# Antibody side chains against acyl carrier protein

The target is a bacterial acyl carrier protein: MDVLETVKEIIAEELMLDEDEVTAEATFDDLGADSLDIVEIVMAFEDEFDVEIPDEDAEEIQTVQDAVDYINDLL

The starting antibody Fv, with VH and VL each numbered sequentially: VH: QVQLVQSGSELKKPGASVKVSCKASGYTFTDYAMNWVRQAPGQGLEWMGWINTDTGKPTYAQGFTGRFVFSLDTSVSTAYLQISSLKAEDTAVYYCARGGRVSLKRLYFRIPFGVWGQGTTVTVSS VL: DIQMTQSPSTLSASVGDRVTITCRASQSIDRLLAWYQQKPGKAPKLLIYKAHRLKSGVPSRFSGSGSGTEFTLTISSLQPDDFATYYCQQYGRLPVTFGQGTKLEIK

Folding the sequences together gives this model.
């Protein structure tokens, strides 16, 4: 499982972006996500990776790479 | 540029069959589900179902489980809708629309339709 | 199945008007609602998804709001290009279902 690729796929699908617009360094704000989008993206991560992401941990995920790093630590 | 190009209009008699094609370009065809949507003259949009372009497995909406068949030819990035035993009420415009990524276990159906084919008019008259 | 009911069925308006179209779901769909514009002889065009998010390239005069069962599409200053039929769609549950459409006509 390529976590970076899957995270980018999820974010691109949720925000209706092309995958090449979703760079590892991008913040969710850079990608145009609001707070409700971020909740839905995190829920999509939980569903896809079959993990649980507590709200307090989700608040610390700011970049695409942060999400990748967090998920890799859980797997 | 992501595109879906459908085959041309069809004029058919009742009892005949028709096969509508939807050719994809600008993306990897097997990565995204393909939906079919019907619009009868002067009517709204009606979802007919989808096909998983990676596995070839169709899912049909209720009312479309009989005479309607979704199929693929992945070698030419094309989805097909075949309608057999055509009836007058099958007269409609038929659209293909790209769905979500089939690689995503739980999200591929929760995606709005951002890319549509231009539509294929099928007219069934005696 | 989730029924989507649009109102009004037909709306007459002039260029420059603010118009609002509503869509009601028979049960909650959270924010998983899209709005489409369709002109005669053309495929539907996605305008708004997740109830409020504008698709790339859609003019900012279009806006959407709502959550749960009640949703609106608003055009703040109607332009000649906006006379079309508008459909809402829920995409949160199968089967995917559309509203019956709202035809926006020139007054």
């Amino acid at each position: 499982m390529d976590v970076l690729e899957t995270v980018k796929e999820i974010i691109a699908e949720e925000l209706m972006l092309d995958e090449d617009e979703v760079t590892a360094e991008a913040t969710f704000d850079d990608l145009g996500a609001d707070s409700l989008d971020i909740v839905e993206i995190v829920m999509a991560f939980e569903d896809e990776f079959d993990v649980e992401i507590p709200d307090e941990d989700a608040e610390e995920i700011q970049t695409v790479q942060d999400a990748v790093d967090y998920i890799n630590d859980l797997l | 540029q992501v595109q879906l190009v459908q085959s041309g209009s069809e004029l058919k008699k009742p009892g005949a069959s028709v096969k509508v094609s939807c050719k994809a370009s600008g993306y990897t065809f097997t990565d995204y589900a393909m939906n079919w949507v019907r619009q009868a003259p002067g009517q709204g949009l009606e979802w007919m179902g989808w096909i998983n372009t990676d596995t070839g497995k169709p899912t049909y909406a209720q009312g479309f489980t009989g005479r309607f068949v979704f199929s693929l030819d992945t070698s030419v990035s094309t989805a097909y809708l075949q309608i057999s035993s055509l009836k007058a009420e099958d007269t409609a415009v038929y659209y293909c629309a790209r769905g979500g990524r089939v690689s995503l276990k739980r999200l591929y159906f929760r995606i709005p339709f951002g890319v549509w084919g231009q539509g294929t008019t099928v007219t069934v008259s005696s | 199945d989730i029924q989507m009911t649009q109102s009004p069925s037909t709306l007459s308006a002039s260029v420059g008007d603010r118009v609002t179209i509503t869509c009601r779901a028979s049960q909650s769909i959270d924010r998983l609602l899209a709005w489409y514009q369709q002109k005669p002889g053309k495929a539907p065009k996605l305008l708004i998804y997740k109830a409020h998010r504008l698709k790339s390239g859609v003019p900012s005069r279009f806006s959407g709001s709502g959550s749960g069962t009640e949703f609106t599409l608003t055009i703040s200053s109607l332009q000649p290009d906006d006379f079309a039929t508008y459909y809402c769609q829920q995409y949160g549950r199968l089967p995917v279902t559309f509203g019956q459409g709202t035809k926006l006509e020139i007054k």

The structures are computed, not measured, so read every binding effect as a prediction.

## CDR-L2 and the heavy-chain loops

Q: Is VL Arg53 to His predicted to let the binder engage the target more strongly?

A: No, about as strongly, so the starting design stays. In CDR-L2, arginine forms a salt bridge with target Asp37 and a hydrogen bond to the Gly32 backbone. Histidine instead hydrogen-bonds to Asp34 and Asp37 and rests against the latter, apparently an even trade.

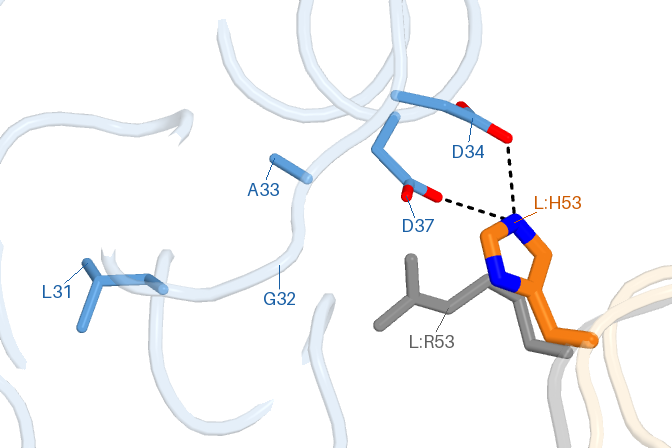
VL Arg53 (gray) to His (orange), with target residues including Gly32, Asp34 and Asp37 in blue. Dashes in these pictures mark polar contacts in a single prediction; the discussion ignores those that don't recur across predictions.

Q: Which direction does the predicted affinity move with VH Gly114 to Asp?

A: It stays put, and the swap is dropped. This CDR-H3 glycine only grazes target Met16, while aspartate lies against it. A carboxylate is a poor partner for a greasy methionine, which may be why the closer contact earns nothing.

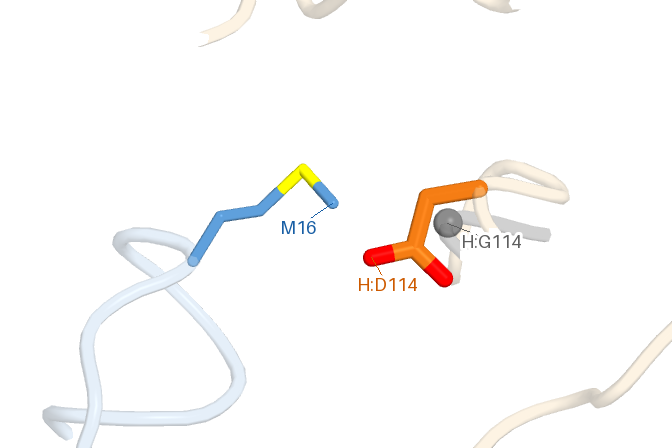
VH Gly114 to Asp, beside target Met16.

Q: With VH Leu104 to Asp, is modelled binding tightened or loosened?

A: Loosened, by the look of it, so leucine stays. It reaches from CDR-H3 to target Ile10 and Glu48. The mutant cannot be placed reliably, so its contacts are unknown, but trading a hydrophobic side chain for a negative charge among glutamates is a plausible cost.

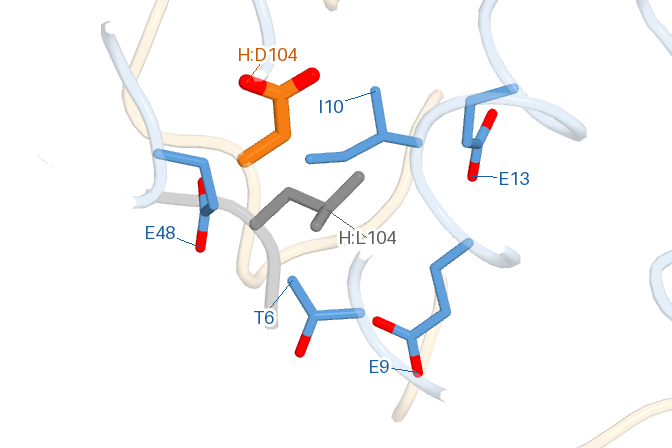
VH Leu104 to Asp, laid onto the earlier design's pose near target Glu9, Ile10, Glu13 and Glu48.

Q: Does VH Tyr32 to Asn tend to improve or spoil predicted binding?

A: It seems to do neither and is not kept. Both side chains only brush target Glu13 from CDR-H1, suggesting that the aromatic ring contributes little at the interface.

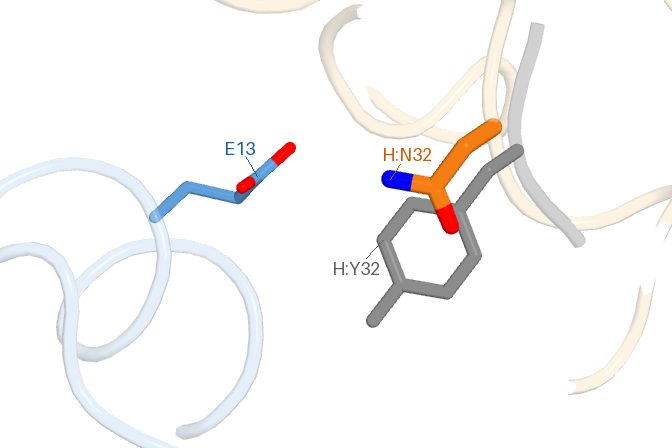
VH Tyr32 to Asn, near target Glu13.

Q: If we swap VH Leu107 to Val, is the binder expected to hold on any differently?

A: Not really, and the starting design is still the best design so far. This CDR-H3 leucine has no consistent partner on the target. Valine meets Glu13 and Glu14, but it offers their charges nothing to pair with.

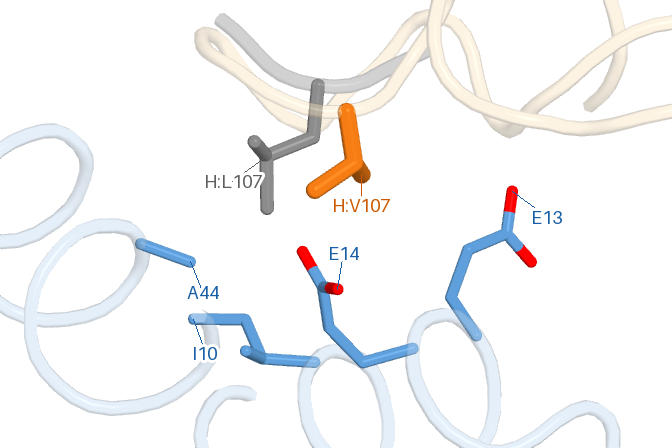
VH Leu107 to Val, with target Ile10, Glu13, Glu14 and Ala44.

## CDR-H3 and the light chain around Leu15

Q: Are VH Ser103 to Lys, VH Leu107 to Thr and VL Tyr49 to Phe together predicted to engage the target more strongly?

A: Yes, more strongly, and all three carry forward. Lys103 gives up serine's hydrogen bond to target Glu9 and only skims Glu48, though it adds positive charge near an acidic surface. Thr107 settles against Glu14. In the VL framework, Phe49 loses tyrosine's hydrogen bond to the Leu15 backbone but keeps the hydrophobic contact with Leu15 and Met16. No single swap can take the credit.

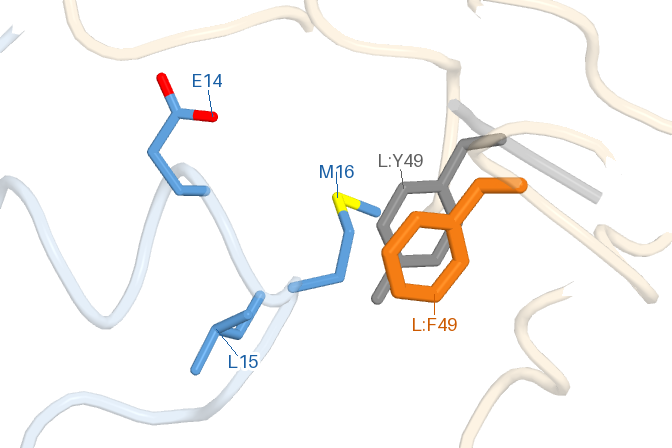
VL Tyr49 to Phe, with target Glu14, Leu15 and Met16.

Q: Which way does the computed affinity go with VH Leu104 to Tyr?

A: Downward, so leucine remains. In the best design so far it nestles against target Glu9, Ile10 and Glu13. Tyrosine touches Thr6, Glu9, Ile10 and Glu48 and hydrogen-bonds to Glu9, while VH Lys105 loses its packing against Glu48. The site may favor leucine's shape over extra reach.

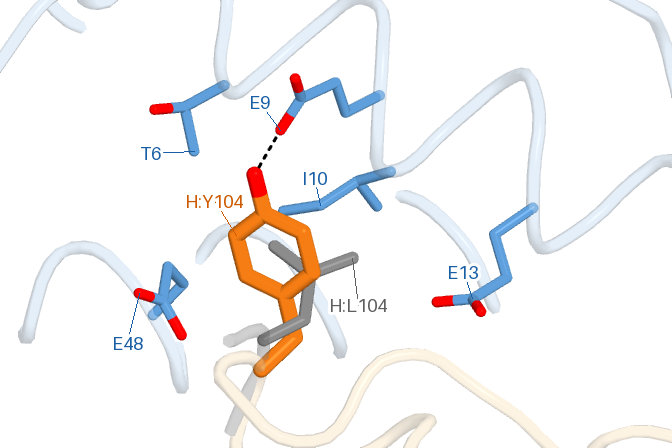
VH Leu104 to Tyr, among target Thr6, Glu9, Ile10, Glu13 and Glu48.

Q: With VL Arg53 to His in the current background, is predicted binding tightened or loosened?

A: Tightened, and by a lot, making this the best design so far. Arginine here touches target Leu15, hydrogen-bonds to the backbones of Leu31 and Gly32, and pairs with Asp37. Histidine simply leans on Asp37 and hydrogen-bonds to it, so the contacts alone do not explain the gain. The same swap was neutral in the starting design, which suggests that its value depends on one or more of the three swaps kept since.

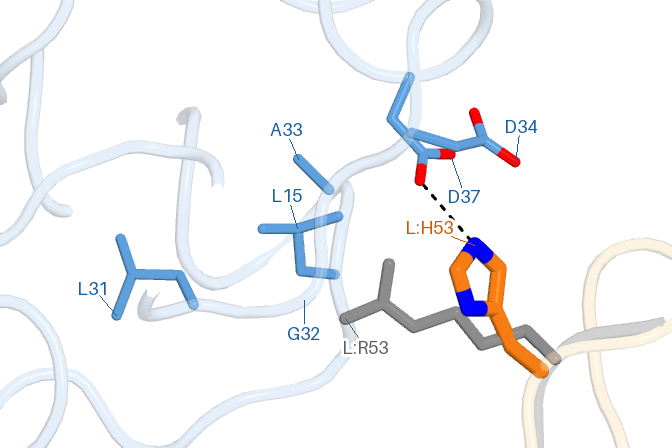
VL Arg53 to His, with target Leu15, Leu31, Gly32, Asp34 and Asp37.

Q: Is VH Lys103 to Arg likely to improve or spoil modelled binding?

A: Seemingly neither, so lysine stays. Both residues are positive and make only glancing contact with target Glu48, so little changes at the interface.

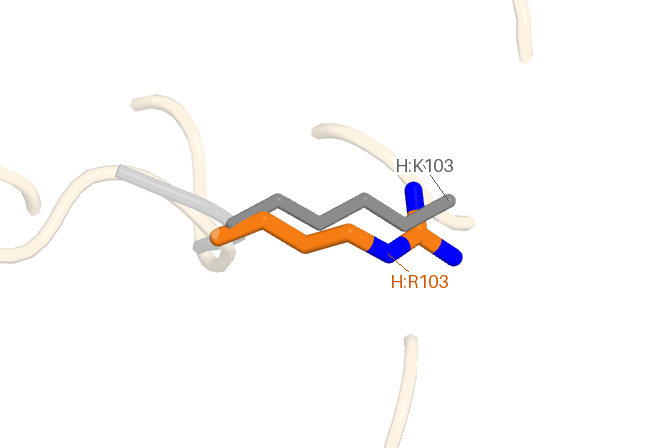
VH Lys103 to Arg, with no target residue close enough to draw.

Q: If we swap VH Gly100 to Asn, VH Leu104 to Tyr and VL His52 to Tyr, does the predicted hold change?

A: Yes, it weakens, and none is kept. In CDR-H3, Asn100 grazes target Glu13 just as glycine does. Tyr104 keeps leucine's contacts with Ile10 and Glu13 and adds hydrogen bonds to the Glu9 and Ile10 backbones. In CDR-L2, Tyr52 retains histidine's hydrogen bond to Asp34 and also lies against it. VH Arg101, however, loses its salt bridge to Glu13. Tyr104 is a suspect, having fared poorly alone, but this mutant cannot separate the three.

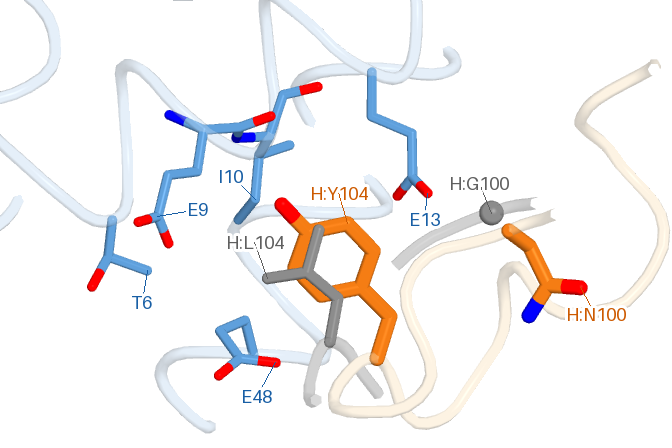
VH Leu104 to Tyr and VH Gly100 to Asn, with target Glu9, Ile10, Glu13 and Glu48.

## The Met16 patch and the CDR-H3 backbone

Q: Should VL Lys55 to Phe let the modelled binder engage more strongly?

A: Yes, more strongly, and this mutant becomes the best design so far. Both side chains lie against target Met16 from CDR-L2. Lysine has no salt bridge here, so little is lost with its charge, and an aromatic ring probably makes a better companion for methionine's sulfur and nonpolar chain.

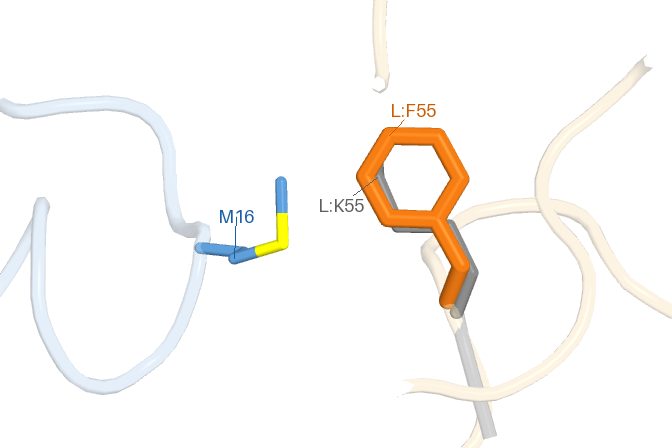
VL Lys55 to Phe, against target Met16.

Q: Where does the predicted affinity move with VH Val102 to Pro?

A: Nowhere much, and valine stays. Neither residue makes lasting contact with the target. Proline restricts the backbone, which CDR-H3 appears to tolerate here without benefit.

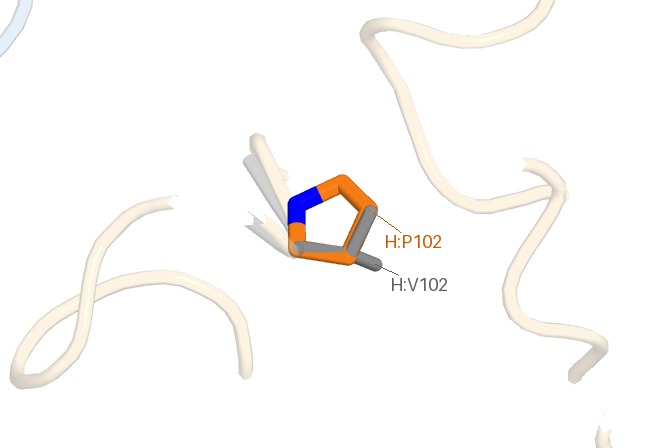
VH Val102 to Pro, with no target residue near enough to show.

Q: With VH Leu104 to Ile, VH Phe109 to Pro and VL His53 to Arg, is computed binding tightened or loosened?

A: Loosened considerably, so all three are dropped. Ile104 keeps leucine's contacts with target Ile10 and Glu13 and adds Glu9. In CDR-H3, Pro109 brushes Glu13 where phenylalanine had no regular partner. Arg53 regains its bonds to Gly32 and Asp37, but neighboring VL His52 loses its hydrogen bond to Asp34. Undoing the earlier histidine gain is a likely cause, though the other swaps may contribute.

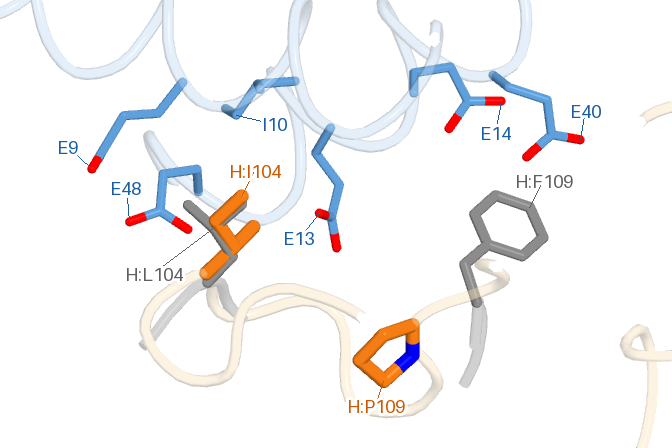
VH Leu104 to Ile and VH Phe109 to Pro, with target residues including Glu9, Ile10 and Glu13.

## Around Asp37 and Ile10

Q: Do VH Lys103 to Gln, VL His53 to Asn and VL Phe55 to Leu tend to improve or spoil predicted binding?

A: They spoil it badly, and none is kept. Gln103 still skims target Glu48, now without a charge. Asn53 keeps the hydrogen bond to Asp37 but lacks histidine's packing, and Leu55 still touches Met16. The binder shifts on the target, with VL Leu46 leaving Met16 and VL Lys50 losing its salt bridge to Asp37. The two rings may help seat the light chain, but the blame cannot be divided.

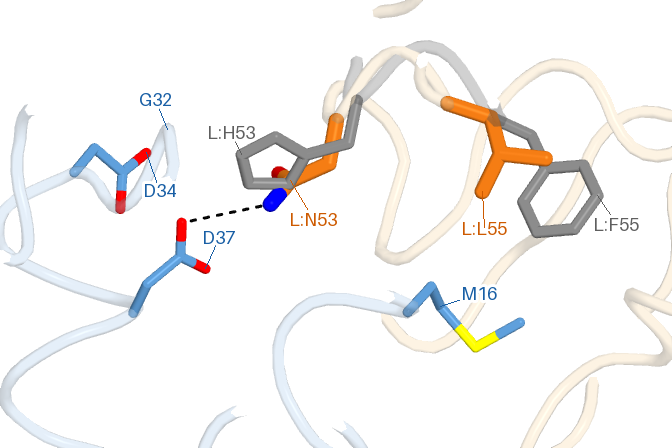
VL His53 to Asn and VL Phe55 to Leu, with target Met16, Gly32, Asp34 and Asp37.

Q: If we swap VH Leu104 to Thr, does the binder hold on any differently in the model?

A: Yes, it loses much of its hold, so leucine stays. Threonine gives up target Ile10 and Glu13 and only just reaches Glu48, while VH Arg101 loses its salt bridge to Glu13. Together with the aspartate and tyrosine mutants, this suggests a site that wants a nonpolar side chain of leucine's size.

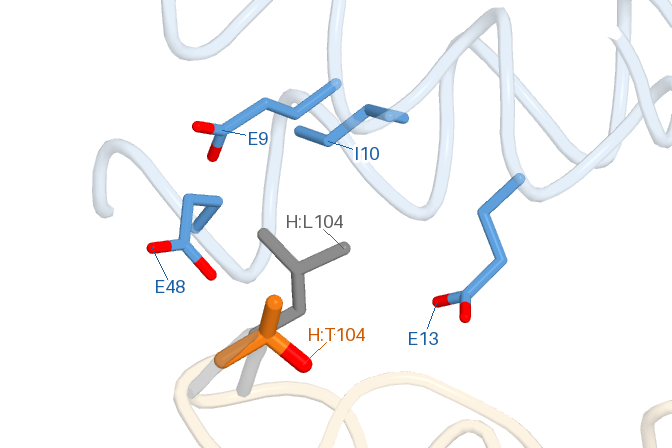
VH Leu104 to Thr, with target Glu9, Ile10, Glu13 and Glu48.

Q: Is VL His53 to Tyr predicted to give stronger engagement?

A: No, far weaker, and histidine remains. Tyrosine keeps both the packing and the hydrogen bond with target Asp37 and also bonds to Asp34. VL His52, meanwhile, loses its own bond to Asp34, so the longer side chain may be displacing a neighbor rather than adding anything.

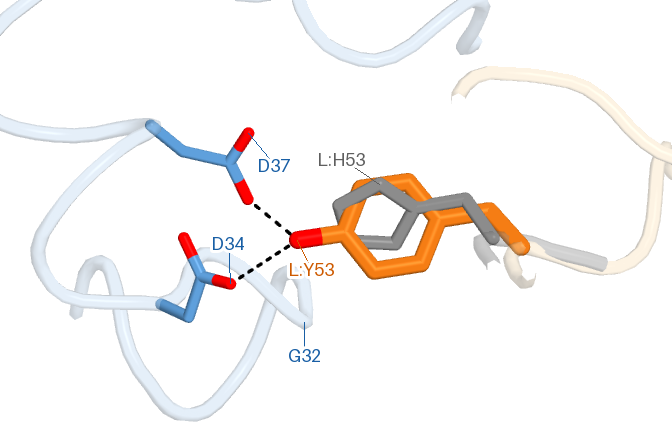
VL His53 to Tyr, with target Gly32, Asp34 and Asp37.

Q: Which direction does the expected affinity move with VH Phe109 to Gly?

A: It stays put, and the swap is not kept. Neither residue holds a contact with the target, so the ring seems dispensable for binding. VH Thr107 picks up a contact with Glu14, to no clear effect.

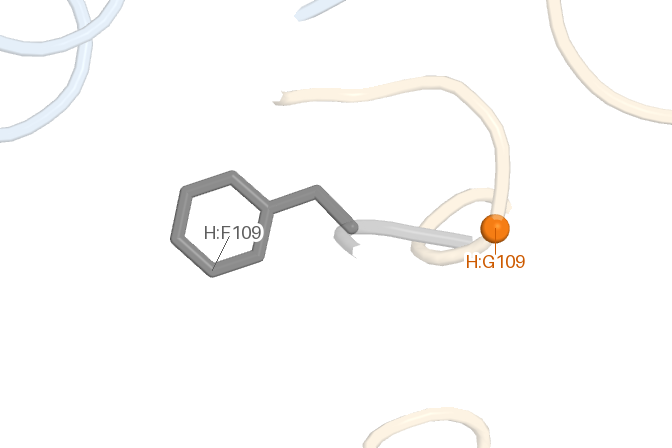
VH Phe109 to Gly, with the old binder laid onto the new pose and no target residue close enough to draw.

## What this target wants

The overall best design carries VH Ser103 to Lys and Leu107 to Thr, plus VL Tyr49 to Phe, Arg53 to His and Lys55 to Phe. It is predicted to bind far better than the starting design, and its interface is modelled with confidence.

Its sequence is: VH: QVQLVQSGSELKKPGASVKVSCKASGYTFTDYAMNWVRQAPGQGLEWMGWINTDTGKPTYAQGFTGRFVFSLDTSVSTAYLQISSLKAEDTAVYYCARGGRVKLKRTYFRIPFGVWGQGTTVTVSS VL: DIQMTQSPSTLSASVGDRVTITCRASQSIDRLLAWYQQKPGKAPKLLIFKAHHLFSGVPSRFSGSGSGTEFTLTISSLQPDDFATYYCQQYGRLPVTFGQGTKLEIK

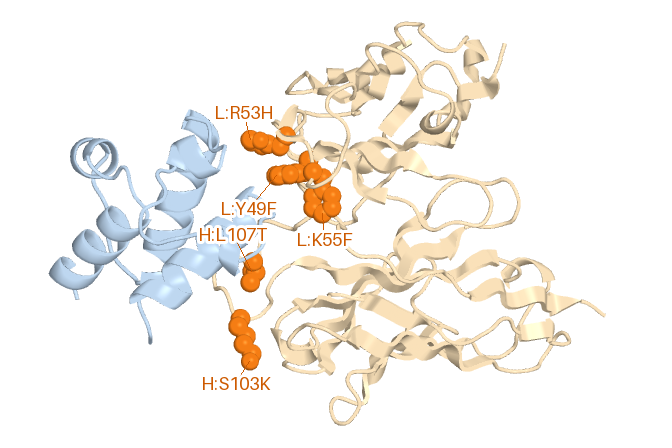
The final complex, with the target pale blue, the binder pale orange and the side chains that differ from the start as orange spheres.

The predictions favor positive side chains where they can pair with the target's acids. VH Arg101 meets Glu13 and Glu19, VH Arg106 meets Glu40 and Asp47, VL Arg31 meets Asp34 and Asp37, and VL Lys50 meets Glu14 and Asp37. None was swapped, so their importance is inferred from contacts.

Between those acids, the predictions favor well-fitted nonpolar side chains. VH 104 prefers leucine against Ile10. Target Met16 is surrounded by VH Pro112 and VL Leu46, Phe49 and Phe55, with phenylalanine preferred to lysine at VL 55. At Asp34 and Asp37, the favored arrangement is VL His52 beside His53, though the advantage of His53 appears only after other swaps.

The models argue against aspartate, threonine or tyrosine at VH 104, and against tyrosine or, in this background, arginine at VL 53. Swaps at the fringe, such as VH 32, 102 and 109, offer little on their own. Avoid judging a swap by its added contacts alone, since several mutants gain a hydrogen bond yet are predicted to bind less well.